Biochemist: What is the starting design, and how does it sit?

Structural biologist: It is a nanobody against a bacterial SnoaL-like domain-containing protein. Every structure and outcome here is computed, with no experimental measurement behind it.

Biochemist: I number both chains sequentially, without an antibody scheme.

The target: MADATTADVQHAIDALIRAFGEHDTAAYFEAFSPDATFVFYTHPVPLPSRDAYRALWTEWESDGFRVLACRSSEQCVTFPAPDVAVLTHRVGTTVRDSTGTVELDERETILFRRRDDSGWIAVHEHLSPQSGPAV

The starting nanobody: QVQLVESGGGLVQPGGSLRLSCAASRSPFGIYEMGWYRQAPGKERESVASHLIDGTTNYADSVKGRFTISRDNAKNTVYLQMNSLKPEDTAVYYCTTILLVNEKQSWGQGTQVTVSS

Here is the predicted structure of the unmutated complex.
């Protein structure tokens, strides 16, 4: 893979993580294609679109949901095709709502598709808990 | 707190049926368990039925074969189909939820079920 392609994907990754960690809803959802899909262990069915996820997020916000911090580690980026990138990483997230504040330690896979020469957009996210406490 | 909206209680004759429902607000922490408890006058509150996120159901022995709990994940709603009702099923029925991530429990306001002739 060319160094420029890897740098372009890393830029999209960094922008997505920053938008999420800052609770920048507009920037966060613009990181995803309209037809992106989501599998969250905290939601009983797959979400079939960005709009479906945004509607859920908006409902959470009405009850005080906020992302307070997001830290990404153990990033691995692979290219199964020239226009497809796969990020896996460990995510440390501080979130709150009306039931309290929690620290989450999670595993996340995000698939990106090339949008144009330098642009990449997220098309799928799979979220799972990190297996047990770190020892 | 998870908001719970209950409906379906009422007065019914022995042998009759009622269907309780409880819609829960959505939570970023996930709803692990939705279920029903009941409390009859002068008795302690007891578990009636529960439905876990993975589809597992549990029932009190006194209601097995007569009550069926079901969960509509798309509507974030749990139902209790109560058949072959008996006077001893008379109680206030409470919907409850337990969140997945922080294990916080929430309760509905309760709905009266009265079984008498």
């Amino acid at each position: 893979m060319a160094d420029a392609t890897t740098a372009d994907v890393q830029h999209a990754i960094d922008a997505l993580i920053r938008a999420f960690g800052e609770h920048d809803t507009a920037a966060y959802f613009e990181a995803f294609s309209p037809d992106a899909t989501f599998v969250f262990y905290t939601h009983p069915v797959p979400l079939p679109s960005r709009d479906a996820y945004r509607a859920l997020w908006t409902e959470w916000e009405s009850d005080g949901f906020r992302v307070l911090a997001c830290r990404s580690s153990e990033q691995c980026v692979t290219f199964p095709a020239p226009d497809v990138a796969v990020l896996t990483h460990r995510v440390g997230t501080t979130v709150r709502d009306s039931t309290g504040t929690v620290e989450l330690d999670e595993r996340e896979t995000i698939l990106f598709r090339r949008r144009d020469d330098s642009g990449w957009i997220a098309v799928h996210e799979h979220l799972s808990p990190q297996s047990g406490p770190a020892v | 707190q998870v908001q719970l909206v209950e409906s379906g209680g009422g007065l019914v004759q022995p042998g009759g049926s009622l269907r309780l429902s409880c819609a829960a607000s959505r939570s970023p922490f996930g709803i692990y368990e939705m279920g029903w408890y009941r409390q009859a006058p002068g008795k302690e509150r007891e578990s009636v039925a529960s439905h876990l996120i993975d589809g597992t159901t549990n029932y009190a022995d006194s209601v097995k074969g007569r009550f069926t709990i079901s969960r509509d994940n798309a509507k974030n709603t749990v139902y209790l189909q109560m058949n072959s009702l008996k006077p001893e099923d008379t109680a206030v029925y409470y919907c409850t939820t337990i969140l997945l991530v922080n294990e916080k429990q929430s309760w509905g306001q309760g709905t009266q079920v009265t079984v008498s002739s």

Structural biologist: In CDR1, R26 meets the target's helical L56 and E59, P28 rests on W60 and F65, and F29 lies against strand residues V95, D97 and V102. In CDR3, L99 and N102 contact target T99, L100 meets Y41, and V101 meets V102 and L104. Framework Q1 and N73 reach target S98 and P44.

Biochemist: Take P28->H with N102->H. The proline sits on target W60 and F65, and the asparagine hydrogen-bonds to T99.

Structural biologist: The mutant ranks far lower, with no reliable placement on the target. Histidine may be too bulky or polar for the aromatic patch, but either substitution could be responsible.

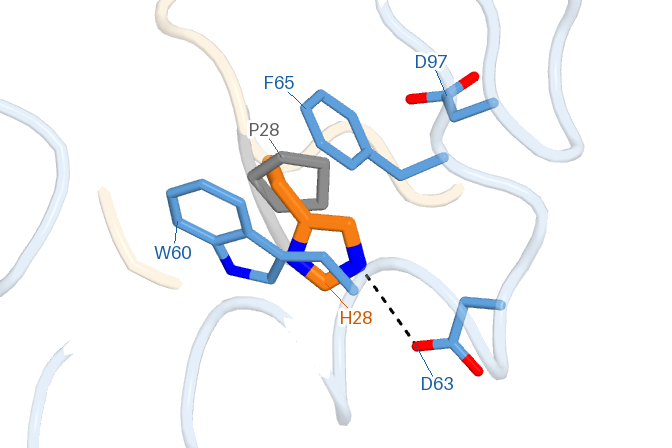
P28->H near target W60, D63, F65 and D97, with the old side chain gray, the new one orange and target residues blue. Dashes in these pictures mark polar contacts in a single prediction; the discussion ignores those that don't recur across predictions.

Biochemist: What about S27->I? This CDR1 serine only grazes target T42, W60 and D97.

Structural biologist: Predicted affinity falls sharply, and the pose becomes uncertain. The loop may have no room for a branched side chain.

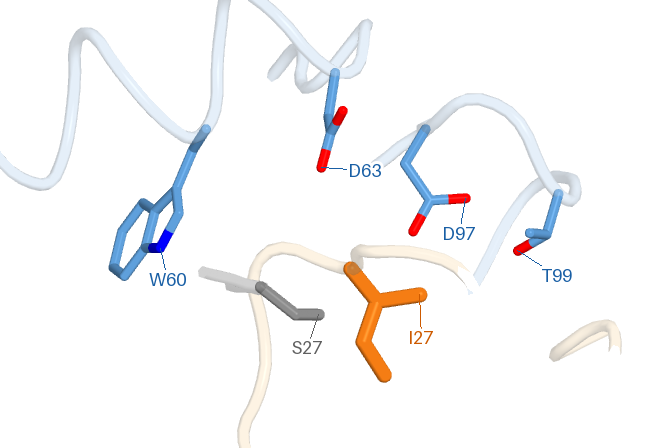
S27->I beside target W60, D63, D97 and T99.

Biochemist: And L99->N, replacing the CDR3 leucine against target T99?

Structural biologist: It ranks higher and becomes the parent sequence, the best so far and the base for further substitutions. N99 makes no lasting target contact. Binder V101 gains Y41, while N102 loses its hydrogen bond to T99. Perhaps the loop settles differently, though the contacts don't clearly explain the gain.

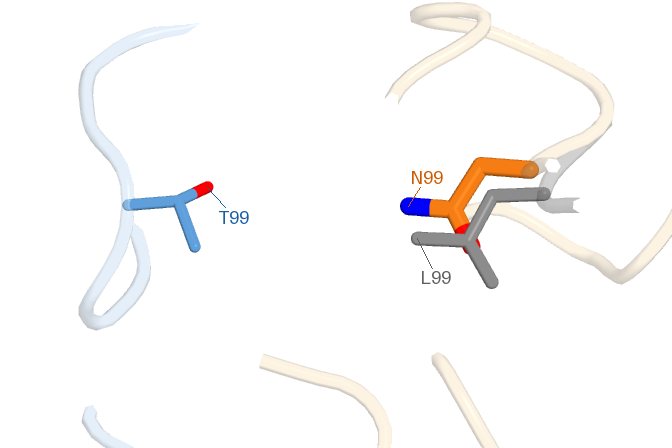
L99->N with target T99.

Biochemist: G30->R changes a CDR1 glycine that brushes target T42.

Structural biologist: That mutant is far inferior by the score and has no dependable pose. Glycine may allow a turn or close approach that arginine prevents.

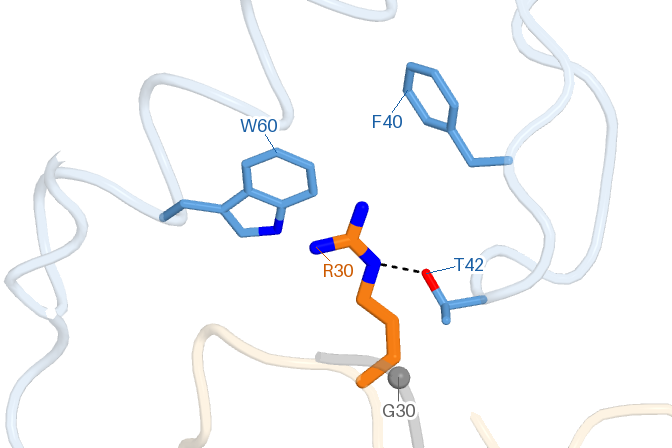
G30->R near target F40, T42 and W60.

Biochemist: Suppose G30->K comes with L100->P, giving up the glycine near target T42 and the leucine on Y41?

Structural biologist: We expect a much weaker binder, and its position is unresolved. Lysine could crowd CDR1, or proline could distort CDR3.

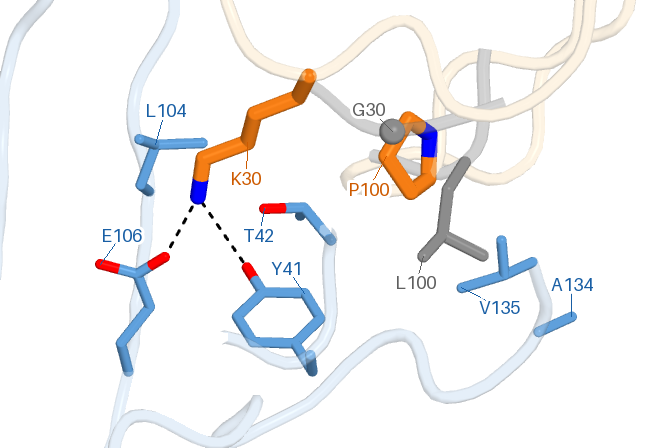
G30->K and L100->P among target Y41, T42, L104, E106, A134 and V135.

Biochemist: How does S27->V do? The parent's serine skims target T42 and W60.

Structural biologist: It ranks far worse, without a convincing pose. Valine is smaller than isoleucine, but may still crowd the loop, and it also lacks serine's hydroxyl.

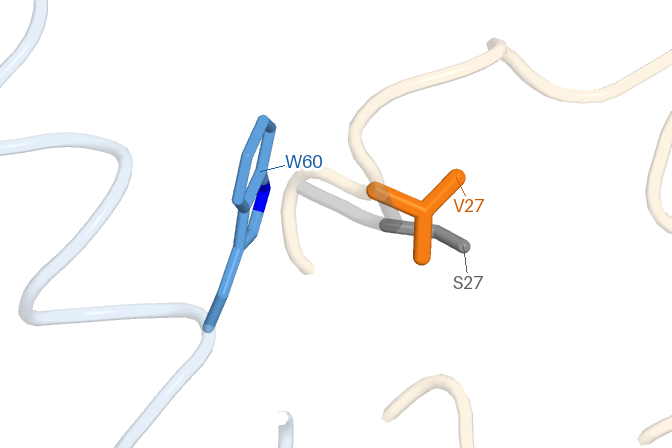
S27->V by target W60, overlaid on the parent's pose.

Biochemist: Consider P28->S with F29->D. The old pair covers target W60, F65, V95, D97 and V102.

Structural biologist: Predicted affinity falls steeply, and no clear docking emerges. Both remove hydrophobic surface, and aspartate could repel target D97, but their effects can't be separated.

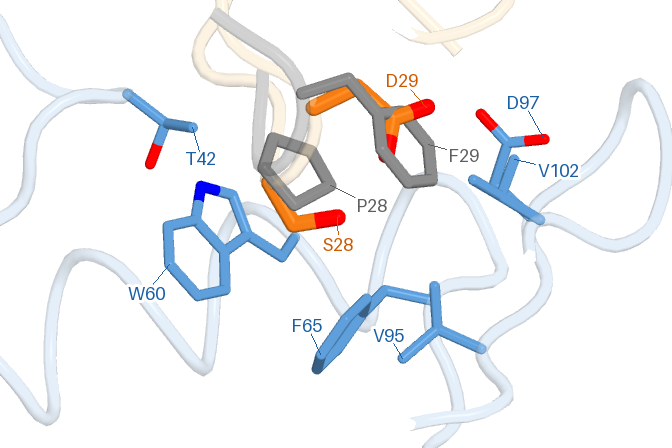
P28->S and F29->D on the parent's pose, with target T42, W60, F65, V95, D97 and V102.

Biochemist: What of F29->N alone, where the ring lies on target V95, D97 and V102?

Structural biologist: Far lower in rank, with no trustworthy placement. A small amide probably can't replace a nonpolar ring against those valines.

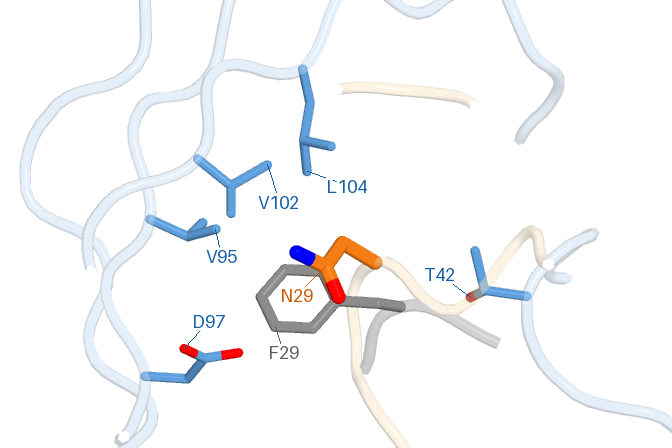
F29->N near target T42, V95, D97, V102 and L104.

Biochemist: Then N102->W, in CDR3. The asparagine currently leans on target V102.

Structural biologist: By the score it is greatly inferior, and the complex is poorly defined. The indole may be too large beside that strand.

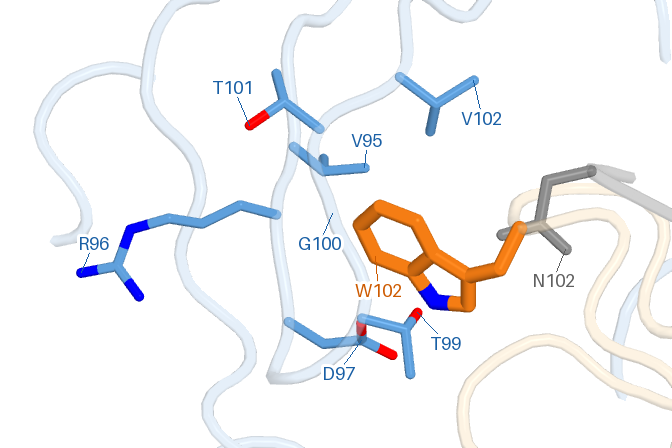
N102->W along target V95, R96, D97, T99, G100, T101 and V102.

Biochemist: F29->Y with G30->S alters the ring on target V95, D97 and V102, and the glycine near T42.

Structural biologist: The pair ranks much worse and finds no secure pose. Tyrosine's hydroxyl might be buried without a partner, or position 30 might tolerate no side chain.

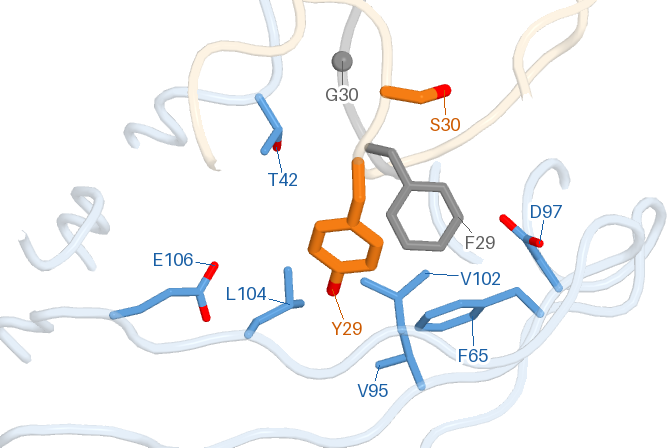
F29->Y and G30->S with target T42, F65, V95, D97, V102, L104 and E106.

Biochemist: How about R26->N with V101->L? The arginine touches target L56, salt-bridges E59, and has backbone hydrogen bonds with E59 and W60. The valine meets Y41 and L104.

Structural biologist: Predicted affinity rises, so both carry forward. N26 keeps L56 and the backbone bond to E59, trades the salt bridge for packing and a hydrogen bond, and drops the W60 bond. The longer L101 adds T42. Binder P28 also gains D97, and N102 regains its bond to T99. A closer fit of both loops is plausible, though neither substitution can claim the credit alone.

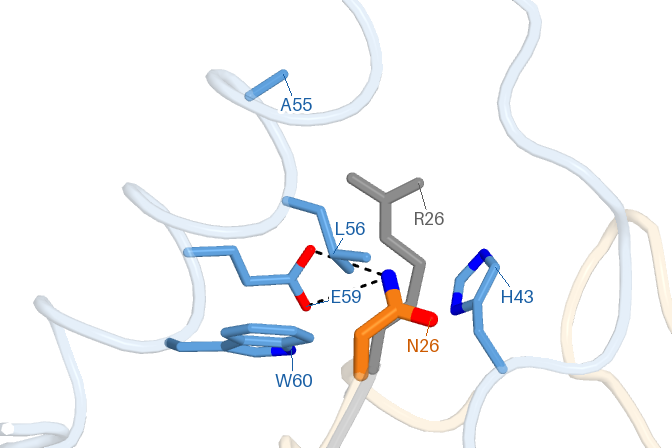
R26->N near target H43, A55, L56, E59 and W60.

Biochemist: Take F29->W with L101->P. The phenylalanine now spans target V95, R96, D97 and V102, and the leucine Y41, T42 and L104.

Structural biologist: This is expected to be a far weaker binder, with its docking in doubt. Tryptophan may overfill the site, or proline may kink CDR3 and sacrifice leucine's reach.

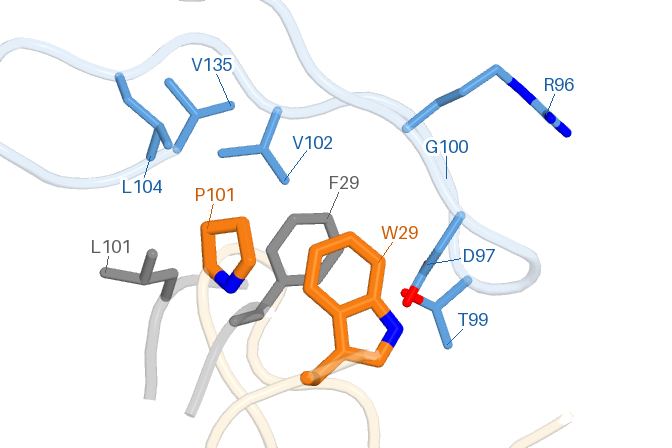
F29->W and L101->P on the parent's pose, with target R96, D97, T99, G100, V102, L104 and V135.

Biochemist: And S27->F, at the serine lightly touching target T42 and W60?

Structural biologist: It ranks far lower, again without a settled pose. Branched and aromatic replacements fare alike, suggesting this position needs something small or polar.

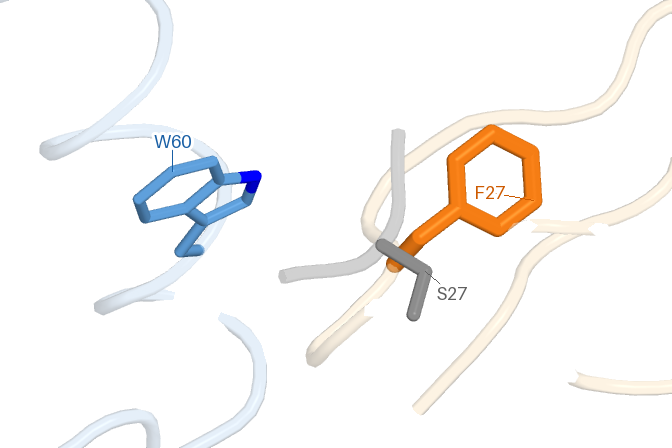
S27->F beside target W60, superposed on the parent's pose.

Biochemist: What happens with N26->R plus Q105->E? The asparagine contacts target L56 and hydrogen-bonds to E59, while the CDR3 glutamine has no persistent target contact.

Structural biologist: The mutant ranks worse. R26 recovers the E59 salt bridge and the backbone bond to W60, and E105 stays off the target. A restored salt bridge is evidently no guarantee, though either substitution could carry the cost.

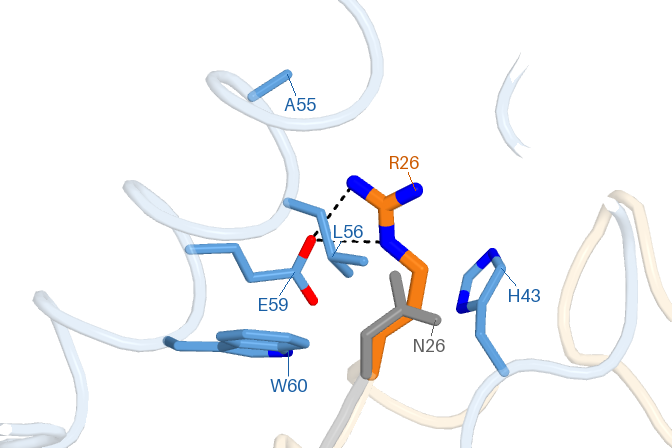
N26->R with target H43, A55, L56, E59 and W60.

Biochemist: P28->V replaces the proline on target W60, F65 and D97.

Structural biologist: It is superior by the score and becomes the parent sequence. V28 keeps those contacts and adds V95, while binder L100 picks up T42. Compact, nonpolar valine probably fills the space between the aromatics and the strand more fully.

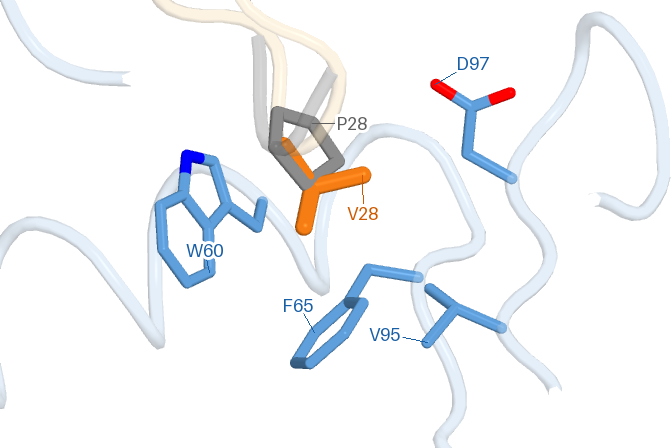
P28->V among target W60, F65, V95 and D97.

Biochemist: What about N102->K? The asparagine hydrogen-bonds to target T99 and rests on V102.

Structural biologist: Predicted affinity falls a long way. K102 holds no stable contact, and in CDR1, V28 loses target V95 and D97 while F29 loses R96. The short amide may help seat both loops against the strand.

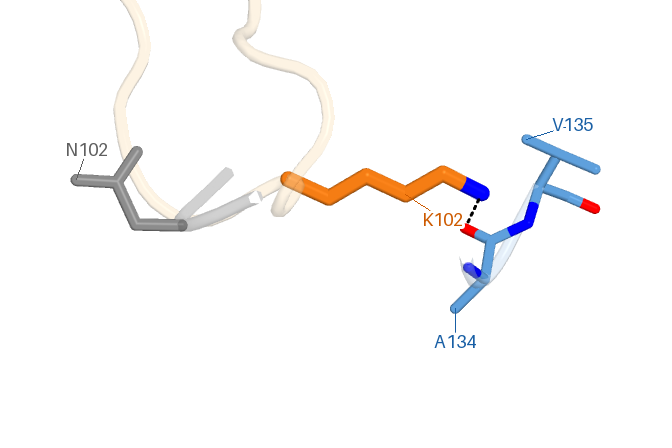
N102->K with target A134 and V135, the parent overlaid on the mutant's pose.

Biochemist: And Q105->E by itself, where the glutamine has no regular target partner?

Structural biologist: It ranks about the same, so the parent stays. E105 doesn't engage the target either. That points to N26->R as the cost in the earlier pair, although the parent has changed since.

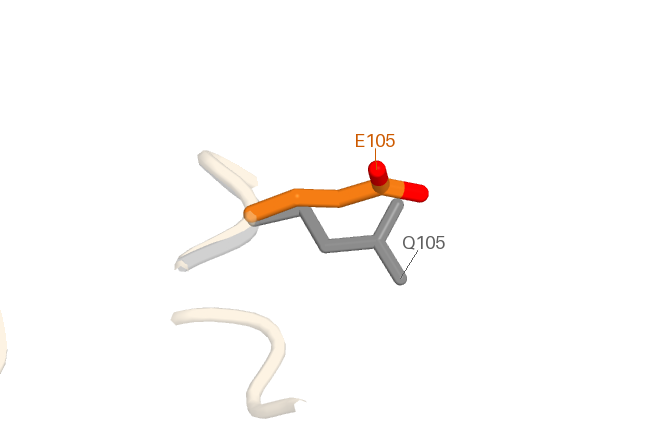
Q105->E, with no target residue close enough to be drawn.

Biochemist: Consider F29->E with K104->H. The ring covers target V95, R96, D97 and V102, and the CDR3 lysine touches T99.

Structural biologist: The mutant ranks far worse and can't be placed with confidence. Glutamate would put a negative charge near the valines and D97, though histidine may contribute too.

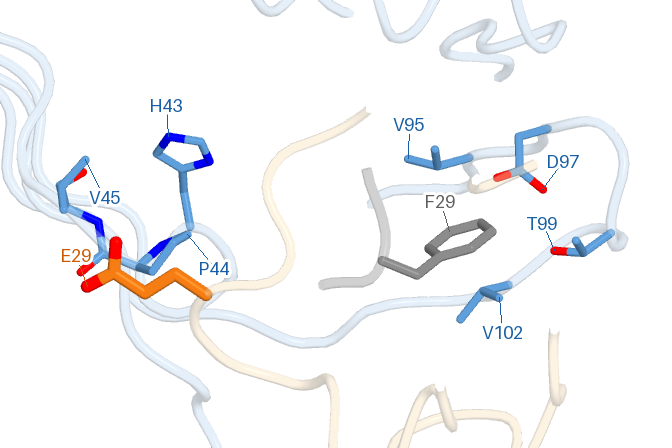
F29->E on the parent's pose, with target H43, P44, V45, V95, D97, T99 and V102.

Biochemist: Which design is best overall?

Structural biologist: The one carrying R26->N, P28->V, L99->N and V101->L. It ranks far higher than the start, and its predicted interface is confident.

Its sequence: QVQLVESGGGLVQPGGSLRLSCAASNSVFGIYEMGWYRQAPGKERESVASHLIDGTTNYADSVKGRFTISRDNAKNTVYLQMNSLKPEDTAVYYCTTINLLNEKQSWGQGTQVTVSS

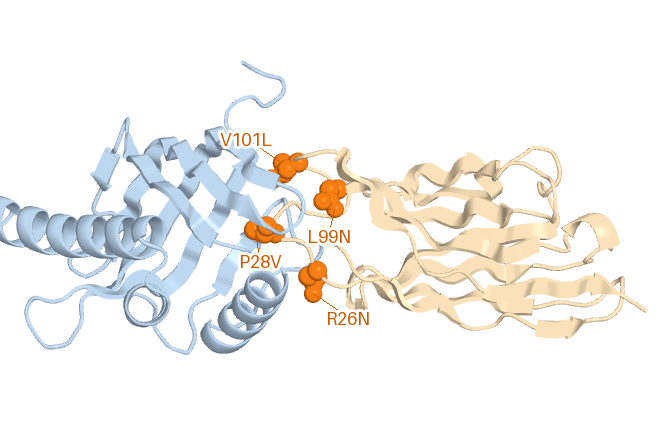
The whole final complex, with the target pale blue, the binder pale orange and side chains that differ from the start as orange spheres.

Biochemist: So what does this target want from a binder?

Structural biologist: The predictions favor a closely fitted, nonpolar CDR1 core: valine at 28 on target W60, F65, V95 and D97, and phenylalanine at 29 along the strand from V95 to D97 and on V102. Every mutant altering F29 ranks far lower, though only asparagine appears alone. Beside that core, they favor serine at 27, glycine at 30, and probably asparagine over arginine at 26, hydrogen-bonding to target E59.

In CDR3, they favor leucines at 100 and 101 over target Y41 and T42, with L101 reaching the target's L104, and asparagine at 102 against target T99 and V102. Asparagine is preferred to leucine at 99, while 105 accepts glutamine or glutamate. They argue against larger hydrophobic residues at 27, polar or charged ones at 29, and long or bulky ones at 30 and 102. Proline at 100 or 101 is also suspect, though it appears only alongside other substitutions.